# Fitting a nanobody to the strands and loops of Rof

On the bacterial transcriptional antiterminator Rof, the site considered here mixes tyrosine rings and a leucine with polar side chains and exposed backbone. A binder has to cover the oily groups while compensating the polar ones for the water they lose.

Rof sequence: MTSTAAQYSPISCEFHDRLEDLATVRRPTQIHYRDADGLLQQRTETITDVYSLGGAEYLTLKTGETLRLDQLLEVDGEKLADY

Starting nanobody: EVQLVESGGRLVRTGGSLRLSCAASGSTSSLGIMGWFRQAPGKEREVVALIHVAGGGTWHADFVKGRFTISRDNAKNTVYLQMNSLKPEDTAVYYCAAFDSNTGREYWGQGTQVTVSS

Predicted starting complex, target first:
């Protein structure tokens, strides 16, 4: 099992700024991510906040879900791997 | 300033349960996220679980596998970590932490020792 705190690599600044923008406008956004069970999810969700603590960065969805930013694969048509 | 004080750490046997508490005091109105971290001897500190103050949304590290649950008492500015099915590898100092959304500052408690014996 991978330690989440020890293995977090920050995402690109450009992508982080994009997530901050989406959290500000709060419009429904297509996201692809791995959930807590490791399963791929493709959903339309509203990002409500972006946070950092202890060297890692997180976001919250309007549904109440929290994701660490390295769980994201694609947001608003943009793939994290391309940055 | 914010002060975080952990309590509840003690010696327990494998398979046992323990609840940790973290009381926040001081200028707490802008704390956005609180959580638990742990550090075992010779290892880096690692996140265990987080809770968002406003919405109550939680995040748990994979290694707890549903064994640990973070919760918060809205009335008391107190965060809990319910730890079940404890294993010797859970032995560590557990730290409470908080993030102030207005200032960007992180606050850390002094830690509480949890020891799980076989």
């Amino acid at each position: 099992m991978t330690s989440t705190a020890a293995q977090y690599s920050p995402i690109s600044c450009e992508f982080h700024d994009r997530l901050e923008d989406l959290a500000t406008v709060r419009r429904p956004t297509q996201i692809h991510y791995r959930d807590a069970d490791g399963l791929l999810q493709q959903r339309t969700e509203t990002i409500t906040d972006v946070y950092s603590l202890g060297g890692a960065e997180y976001l919250t969805l309007k549904t109440g879900e929290t994701l660490r930013l390295d769980q994201l694969l694609e947001v608003d048509g943009e793939k994290l791997a391309d940055y | 300033e914010v002060q975080l004080v952990e309590s509840g750490g003690r010696l327990v046997r494998t398979g046992g349960s323990l609840r940790l508490s973290c009381a926040a005091s001081g200028s707490t109105s802008s704390l956005g996220i609180m959580g638990w971290f742990r550090q075992a001897p010779g290892k880096e500190r690692e996140v265990v679980a987080l809770i968002h103050v406003a919405g109550g949304g939680t995040w748990h590290a994979d290694f707890v596998k549903g064994r640990f649950t973070i919760s918060r008492d809205n009335a008391k500015n107190t965060v809990y970590l319910q730890m079940n099915s404890l294993k010797p590898e859970d032995t560590a100092v557990y730290y409470c932490a908080a993030f102030d959304s207005n200032t960007g500052r992180e606050y850390w408690g002094q830690g509480t020792q949890v020891t799980v014996s076989s």

Structures and outcomes alike were computed, with nothing measured in a laboratory. Numbering is sequential along each chain, following no antibody scheme. Target residues carry the label Rof, and all others belong to the nanobody. Each step was built on, and compared with, the best design so far.

## Step 1: A97M and F99T

In CDR3, A97 rested against Rof L53 and F99 against Rof Y51. With A97M and F99T, predicted binding got worse. The model gave no reliable placement, and neither edit could be blamed separately. The starting design stayed.

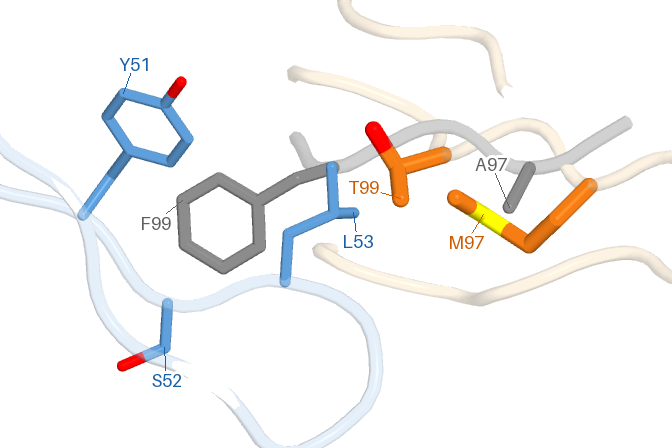
A97M and F99T near Rof Y51, S52 and L53, with old side chains gray, new ones orange and target residues blue. Here and below, any dashes link polar atoms that lie close in one sampled model; the discussion ignores those that don't recur across predictions.

## Step 2: G55S

G55, in CDR2, had no lasting contact with Rof. The predicted outcome of G55S was an improvement, and the edit was kept. Serine only grazed Rof G64, so it may have helped by stiffening the loop.

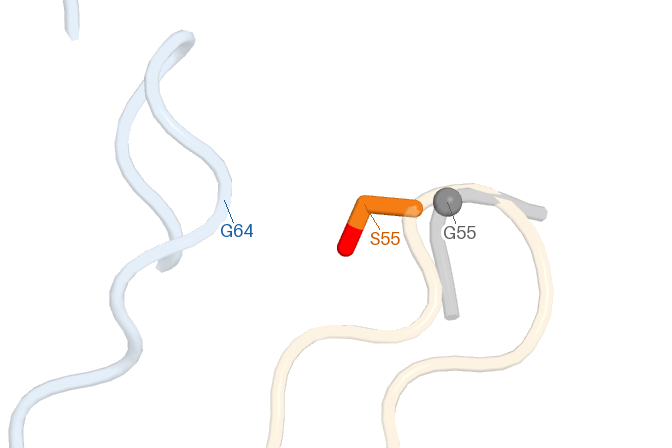
G55S beside Rof G64.

## Step 3: E106T

E106, in CDR3, lay against Rof L53 and hydrogen-bonded to the backbone of Rof G54. E106T yielded a far looser predicted binder and was dropped. Its placement was uncertain, and threonine was probably too short to reach that backbone.

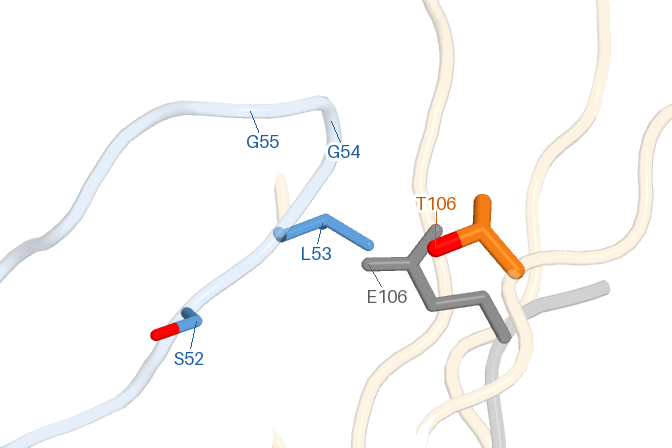
E106T near Rof S52, L53, G54 and G55.

## Step 4: E106I

E106I replaced the same glutamate, the partner of Rof L53 and G54, with a hydrocarbon. What followed was a steep decline in predicted binding, so E106 stayed. No dependable complex emerged, perhaps because an isoleucine side chain cannot hydrogen-bond.

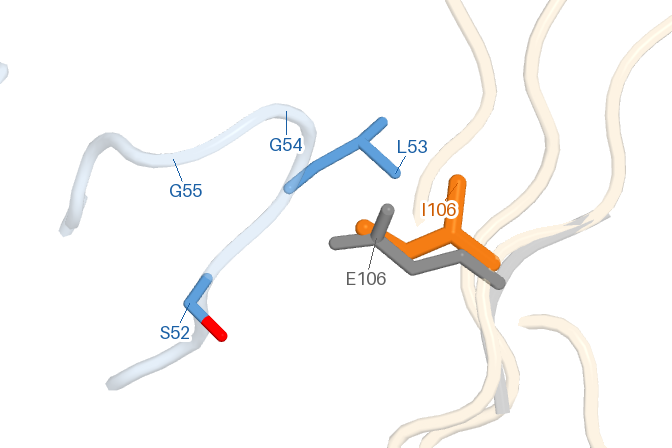
E106I laid onto the earlier pose, near Rof L53 and G54.

## Step 5: T58R

T58, in CDR2, only brushed Rof T66. When it came to T58R, predicted binding stayed about where it was, and threonine was retained. Arginine brushed the same residue, suggesting a peripheral position, although H52 gained contact with Rof D49.

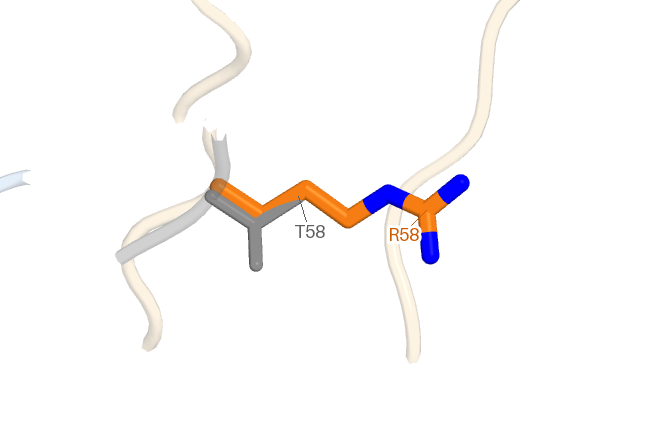
T58R, with no Rof residue close enough to be drawn.

## Step 6: E106Y

E106Y put an aromatic ring where glutamate had met Rof L53 and G54. The computed outcome was a large loss, and the edit was discarded. The binder could not be placed with confidence. Tyrosine can hydrogen-bond, but its bulk and geometry presumably suited this spot poorly.

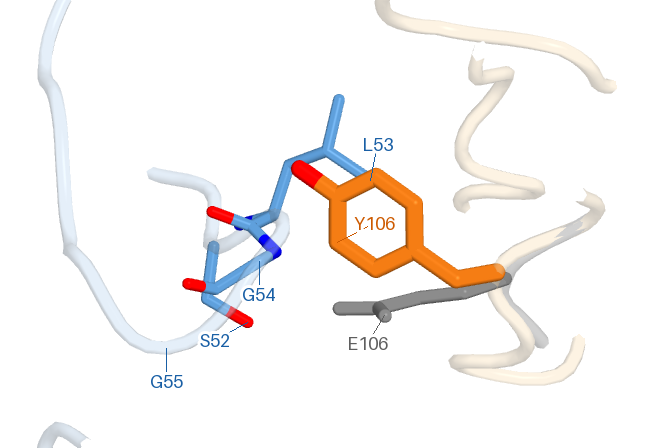
E106Y laid onto the earlier pose, near Rof L53 and G54.

## Step 7: G57D

G57, in CDR2, lightly touched Rof G64 and T66. G57D gave a much weaker binder in the model and was set aside. No convincing arrangement was found. Aspartate may have crowded the target strand or disturbed a turn that needed glycine.

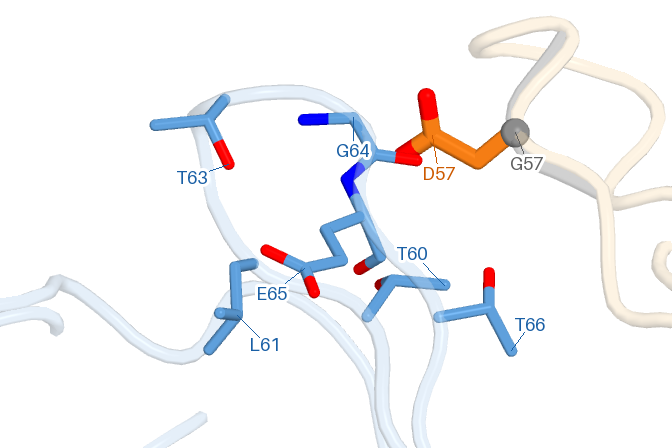
G57D laid onto the earlier pose, near Rof T60, G64 and T66.

## Step 8: F99T

F99T, now alone, removed the ring that lay against Rof Y51. It brought an improvement in predicted binding and was carried forward. The binder shifted, T99 hydrogen-bonded to the backbone of Rof S52, and H52 gained contact with Rof D49. A small polar residue apparently suited this strand, which pointed to A97M, alone or in combination, as the trouble in step 1.

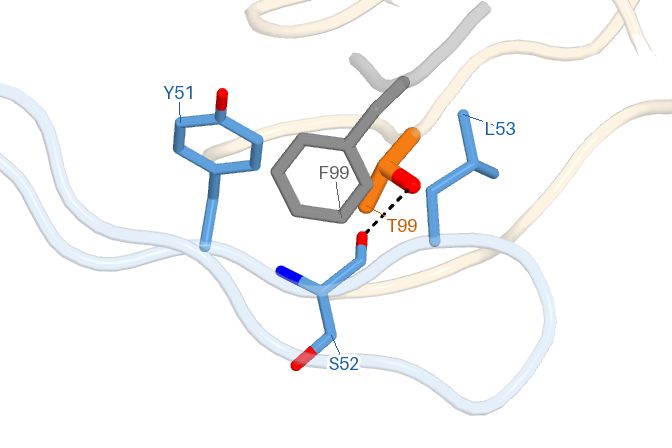
F99T near Rof Y51, S52 and L53.

## Step 9: H52D and T99V

H52, in CDR2, touched Rof D49, Y51 and T60, hydrogen-bonding to the first, while T99 bonded to the Rof S52 backbone. With H52D and T99V, predicted binding got far worse, and neither was kept.

D52 merely skimmed Rof T60 and T66, and V99 leaned on Rof L53 without the backbone bond. Lost hydrogen bonds and repulsion from Rof D49 could both have contributed.

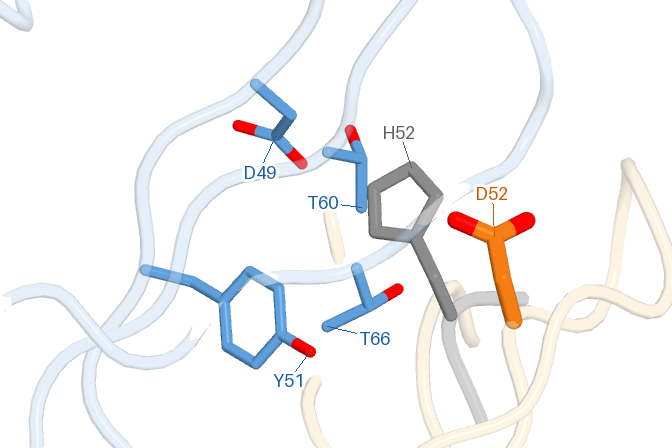
H52D near Rof D49, Y51, T60 and T66.

## Step 10: L50F

L50, in CDR2, sat against Rof Y58. The outcome of L50F for modelled engagement was a heavy loss, so leucine remained. The ring reached Rof Y51, L53, Y58 and T66, but A97 lost Rof L53. Despite touching more, the larger side chain may have wedged the surfaces apart.

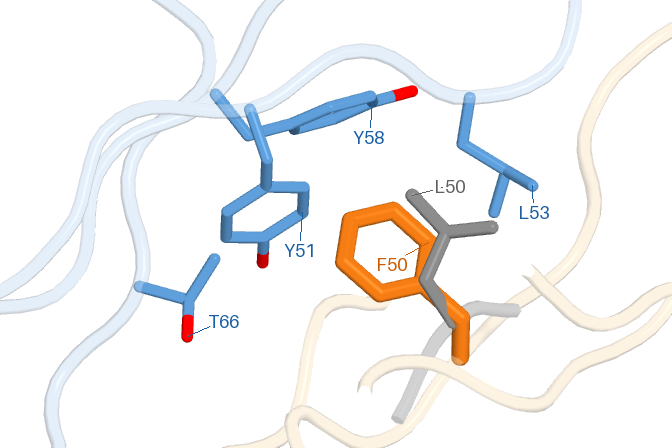
L50F among Rof Y51, L53, Y58 and T66.

## Step 11: I33L and H52Q

I33, in CDR1, contacted Rof Y51, and H52 contacted Rof D49, Y51 and T60. I33L with H52Q yielded a binder predicted to be roughly equivalent to the best design so far, and the pair was not adopted.

L33 spread across Rof Y51, L53 and Y58. Q52 hydrogen-bonded to Rof Y51 and still touched Rof T60, but left Rof D49. Elsewhere, D62 met Rof T4, T99 met Rof Y51, and W59 lost Rof L67. Gains and losses may have cancelled.

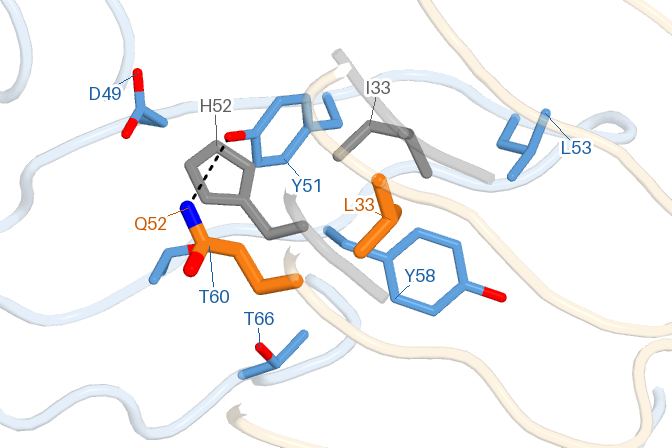
I33L and H52Q near Rof D49, Y51, L53, Y58 and T60.

## Step 12: W59M

W59, in CDR2, covered Rof Y58, T66, L67 and R68 and hydrogen-bonded to Rof Q71. Introducing W59M produced a sharp decline in predicted binding, so tryptophan stayed. Methionine held only Rof Y58 and T66, and H52 slipped off Rof Y51. A flexible chain probably could not replace the broad indole and its hydrogen-bond donor.

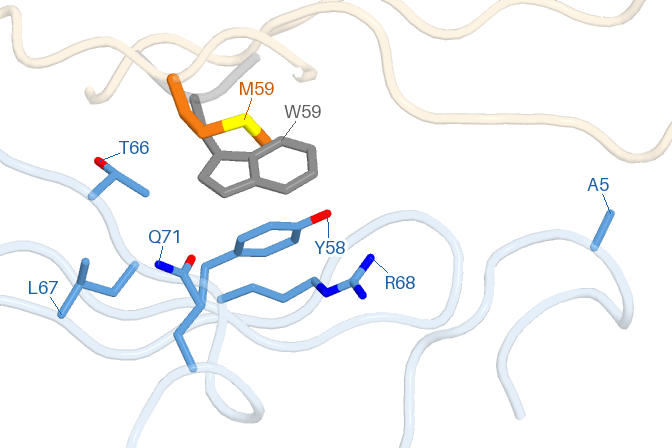
W59M near Rof Y58, T66, L67, R68 and Q71.

## Step 13: H52D and R105A

H52 adjoined Rof D49, Y51 and T60, whereas R105, in CDR3, had no regular partner. With H52D and R105A, computed binding got worse, and both were dropped. D52 hydrogen-bonded to Rof Y51 and touched Rof T60, while A105 made no steady contact. An acid near Rof D49 was again a plausible cause, though it was not tested alone.

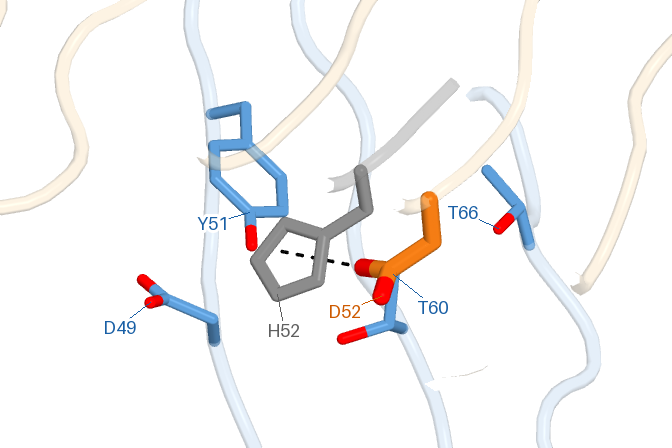
H52D beside Rof D49, Y51, T60 and T66.

## Step 14: I33L

I33L, this time by itself, moved the branch of a side chain resting on Rof Y51. The predicted outcome was an improvement, and the edit was kept.

Leucine spanned Rof Y51 and Y58, probably fitting the two rings better. T99 also reached Rof Y51, and H52 left Rof D49 to hydrogen-bond with that same tyrosine, while A97 lost Rof L53. By comparison, H52Q appeared to have offset this benefit in step 11.

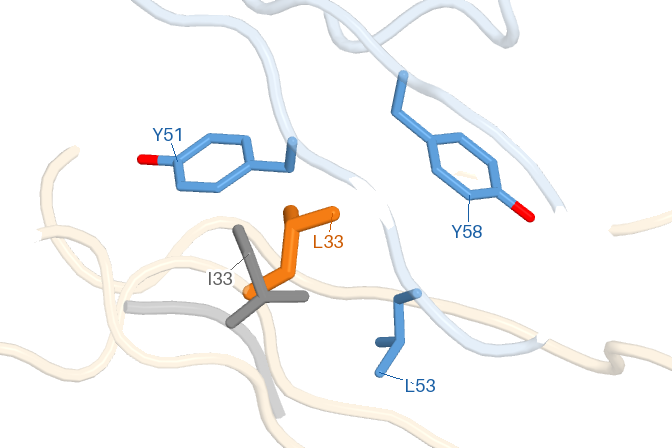
I33L near Rof Y51, L53 and Y58.

## Step 15: H52Y

H52 now lay on Rof Y51 and T60, hydrogen-bonded to the former. H52Y yielded a far looser predicted binder and was rejected. Tyrosine touched both residues but bonded to Rof D49 instead, while L33 gained Rof L53 and T99 bonded to the Rof S52 backbone. These contacts did not explain so large a loss.

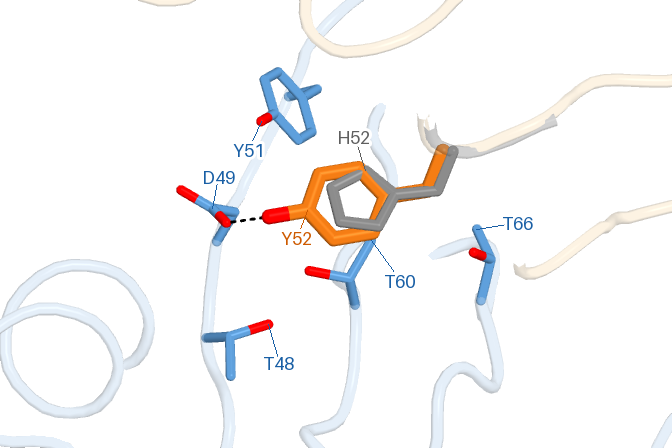
H52Y near Rof D49, Y51 and T60.

## Step 16: L50K

L50K placed a charge where leucine had met Rof Y58. The result was a severe decline in expected binding, and the edit was dropped. The complex had no trustworthy arrangement, possibly because burying lysine without a counter-charge is costly.

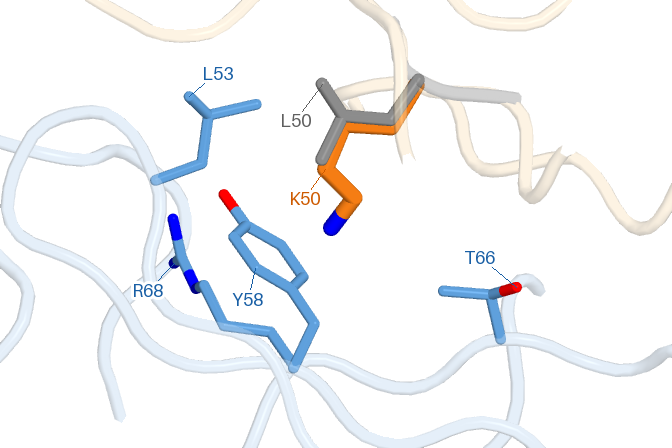
L50K laid onto the earlier pose, near Rof L53, Y58, T66 and R68.

## Step 17: L33K and E106D

L33 bridged Rof Y51 and Y58, and E106 held Rof L53 and the Rof G54 backbone. When it came to L33K with E106D, predicted binding got far worse, and neither was retained. No reliable structure resulted. A charge among the rings, an acid too short for the backbone bond, or both could have been responsible.

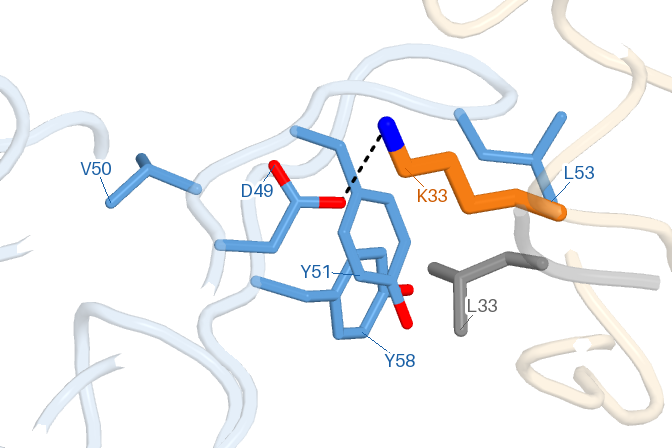
L33K near Rof Y51, L53 and Y58.

## Step 18: L50I and S101G

L50 rested on Rof Y58, and S101, in CDR3, grazed Rof Y51. The computed outcome of L50I with S101G was an improvement, and both were carried forward.

Each position kept its contact. Nearby, L33 and T99 gained Rof L53, and T99 bonded to the Rof S52 backbone. The interface may have settled more snugly, but the credit could not be assigned to either edit.

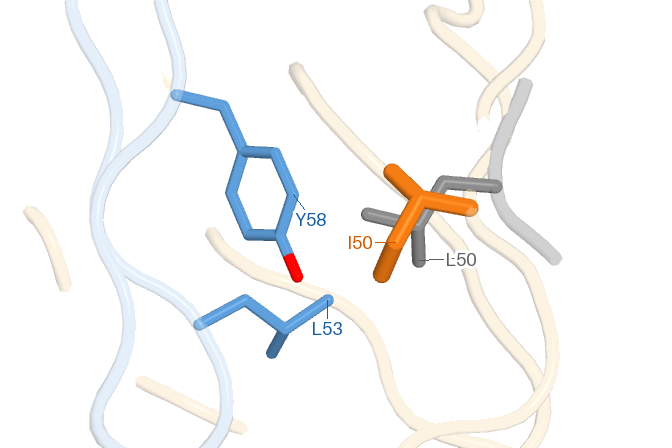
L50I beside Rof L53 and Y58.

## Step 19: L33I and E106L

L33 touched Rof Y51, L53 and Y58, while E106 still engaged Rof L53 and G54. L33I with E106L yielded a much weaker predicted binder, and both were discarded. The model could not place it reliably. Isoleucine had already ranked below leucine at position 33, and losing the glutamate's hydrogen bond probably added to the cost.

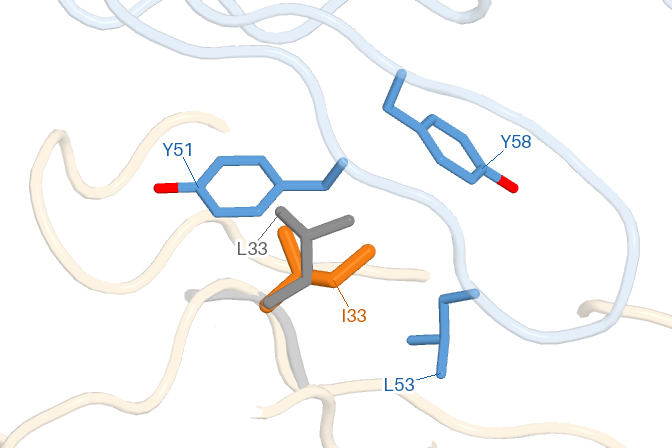
L33I laid onto the earlier pose, near Rof Y51, L53 and Y58.

## The final design and what Rof asks of a binder

The best design overall came from step 18. It carried I33L, L50I, G55S, F99T and S101G, and was predicted to bind far better than the start, with a confidently modelled interface.

Final nanobody: EVQLVESGGRLVRTGGSLRLSCAASGSTSSLGLMGWFRQAPGKEREVVAIIHVASGGTWHADFVKGRFTISRDNAKNTVYLQMNSLKPEDTAVYYCAATDGNTGREYWGQGTQVTVSS

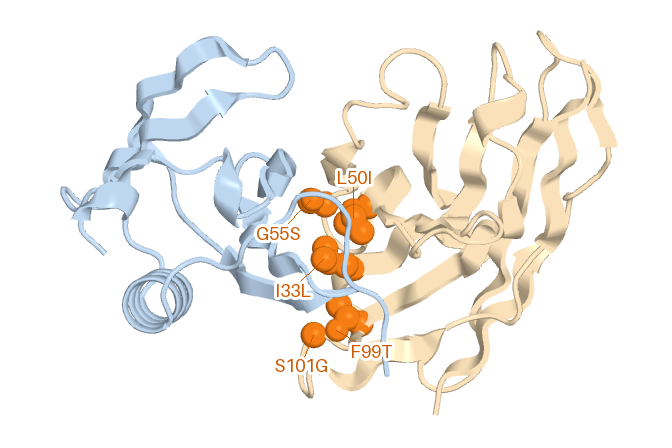
The whole final complex, with Rof pale blue, the nanobody pale orange and side chains that differ from the start as orange spheres.

The predictions favored medium-sized aliphatic side chains over Rof Y51, L53 and Y58, with L33 spanning the patch and I50 on Rof Y58. Beside them, they favored histidine at 52, bonded to Rof Y51, and tryptophan at 59, covering Rof Y58 and R68 and bonded to Rof Q71. Framework residues F37 and W108 lay against Rof G54.

Around this core, the preferred design hydrogen-bonded to target backbone: E106 to Rof G54, T99 to Rof S52, S55 to Rof G64 and K65 to Rof A36. Every variant lacking E106 fared far worse in the model. The predictions also argued against a ring or a positive charge at 50, tyrosine at 52, aspartate at 57 and methionine at 59. Less certainly, since they appeared only in pairs, lysine at 33, aspartate at 52 and methionine at 97 were also disfavored.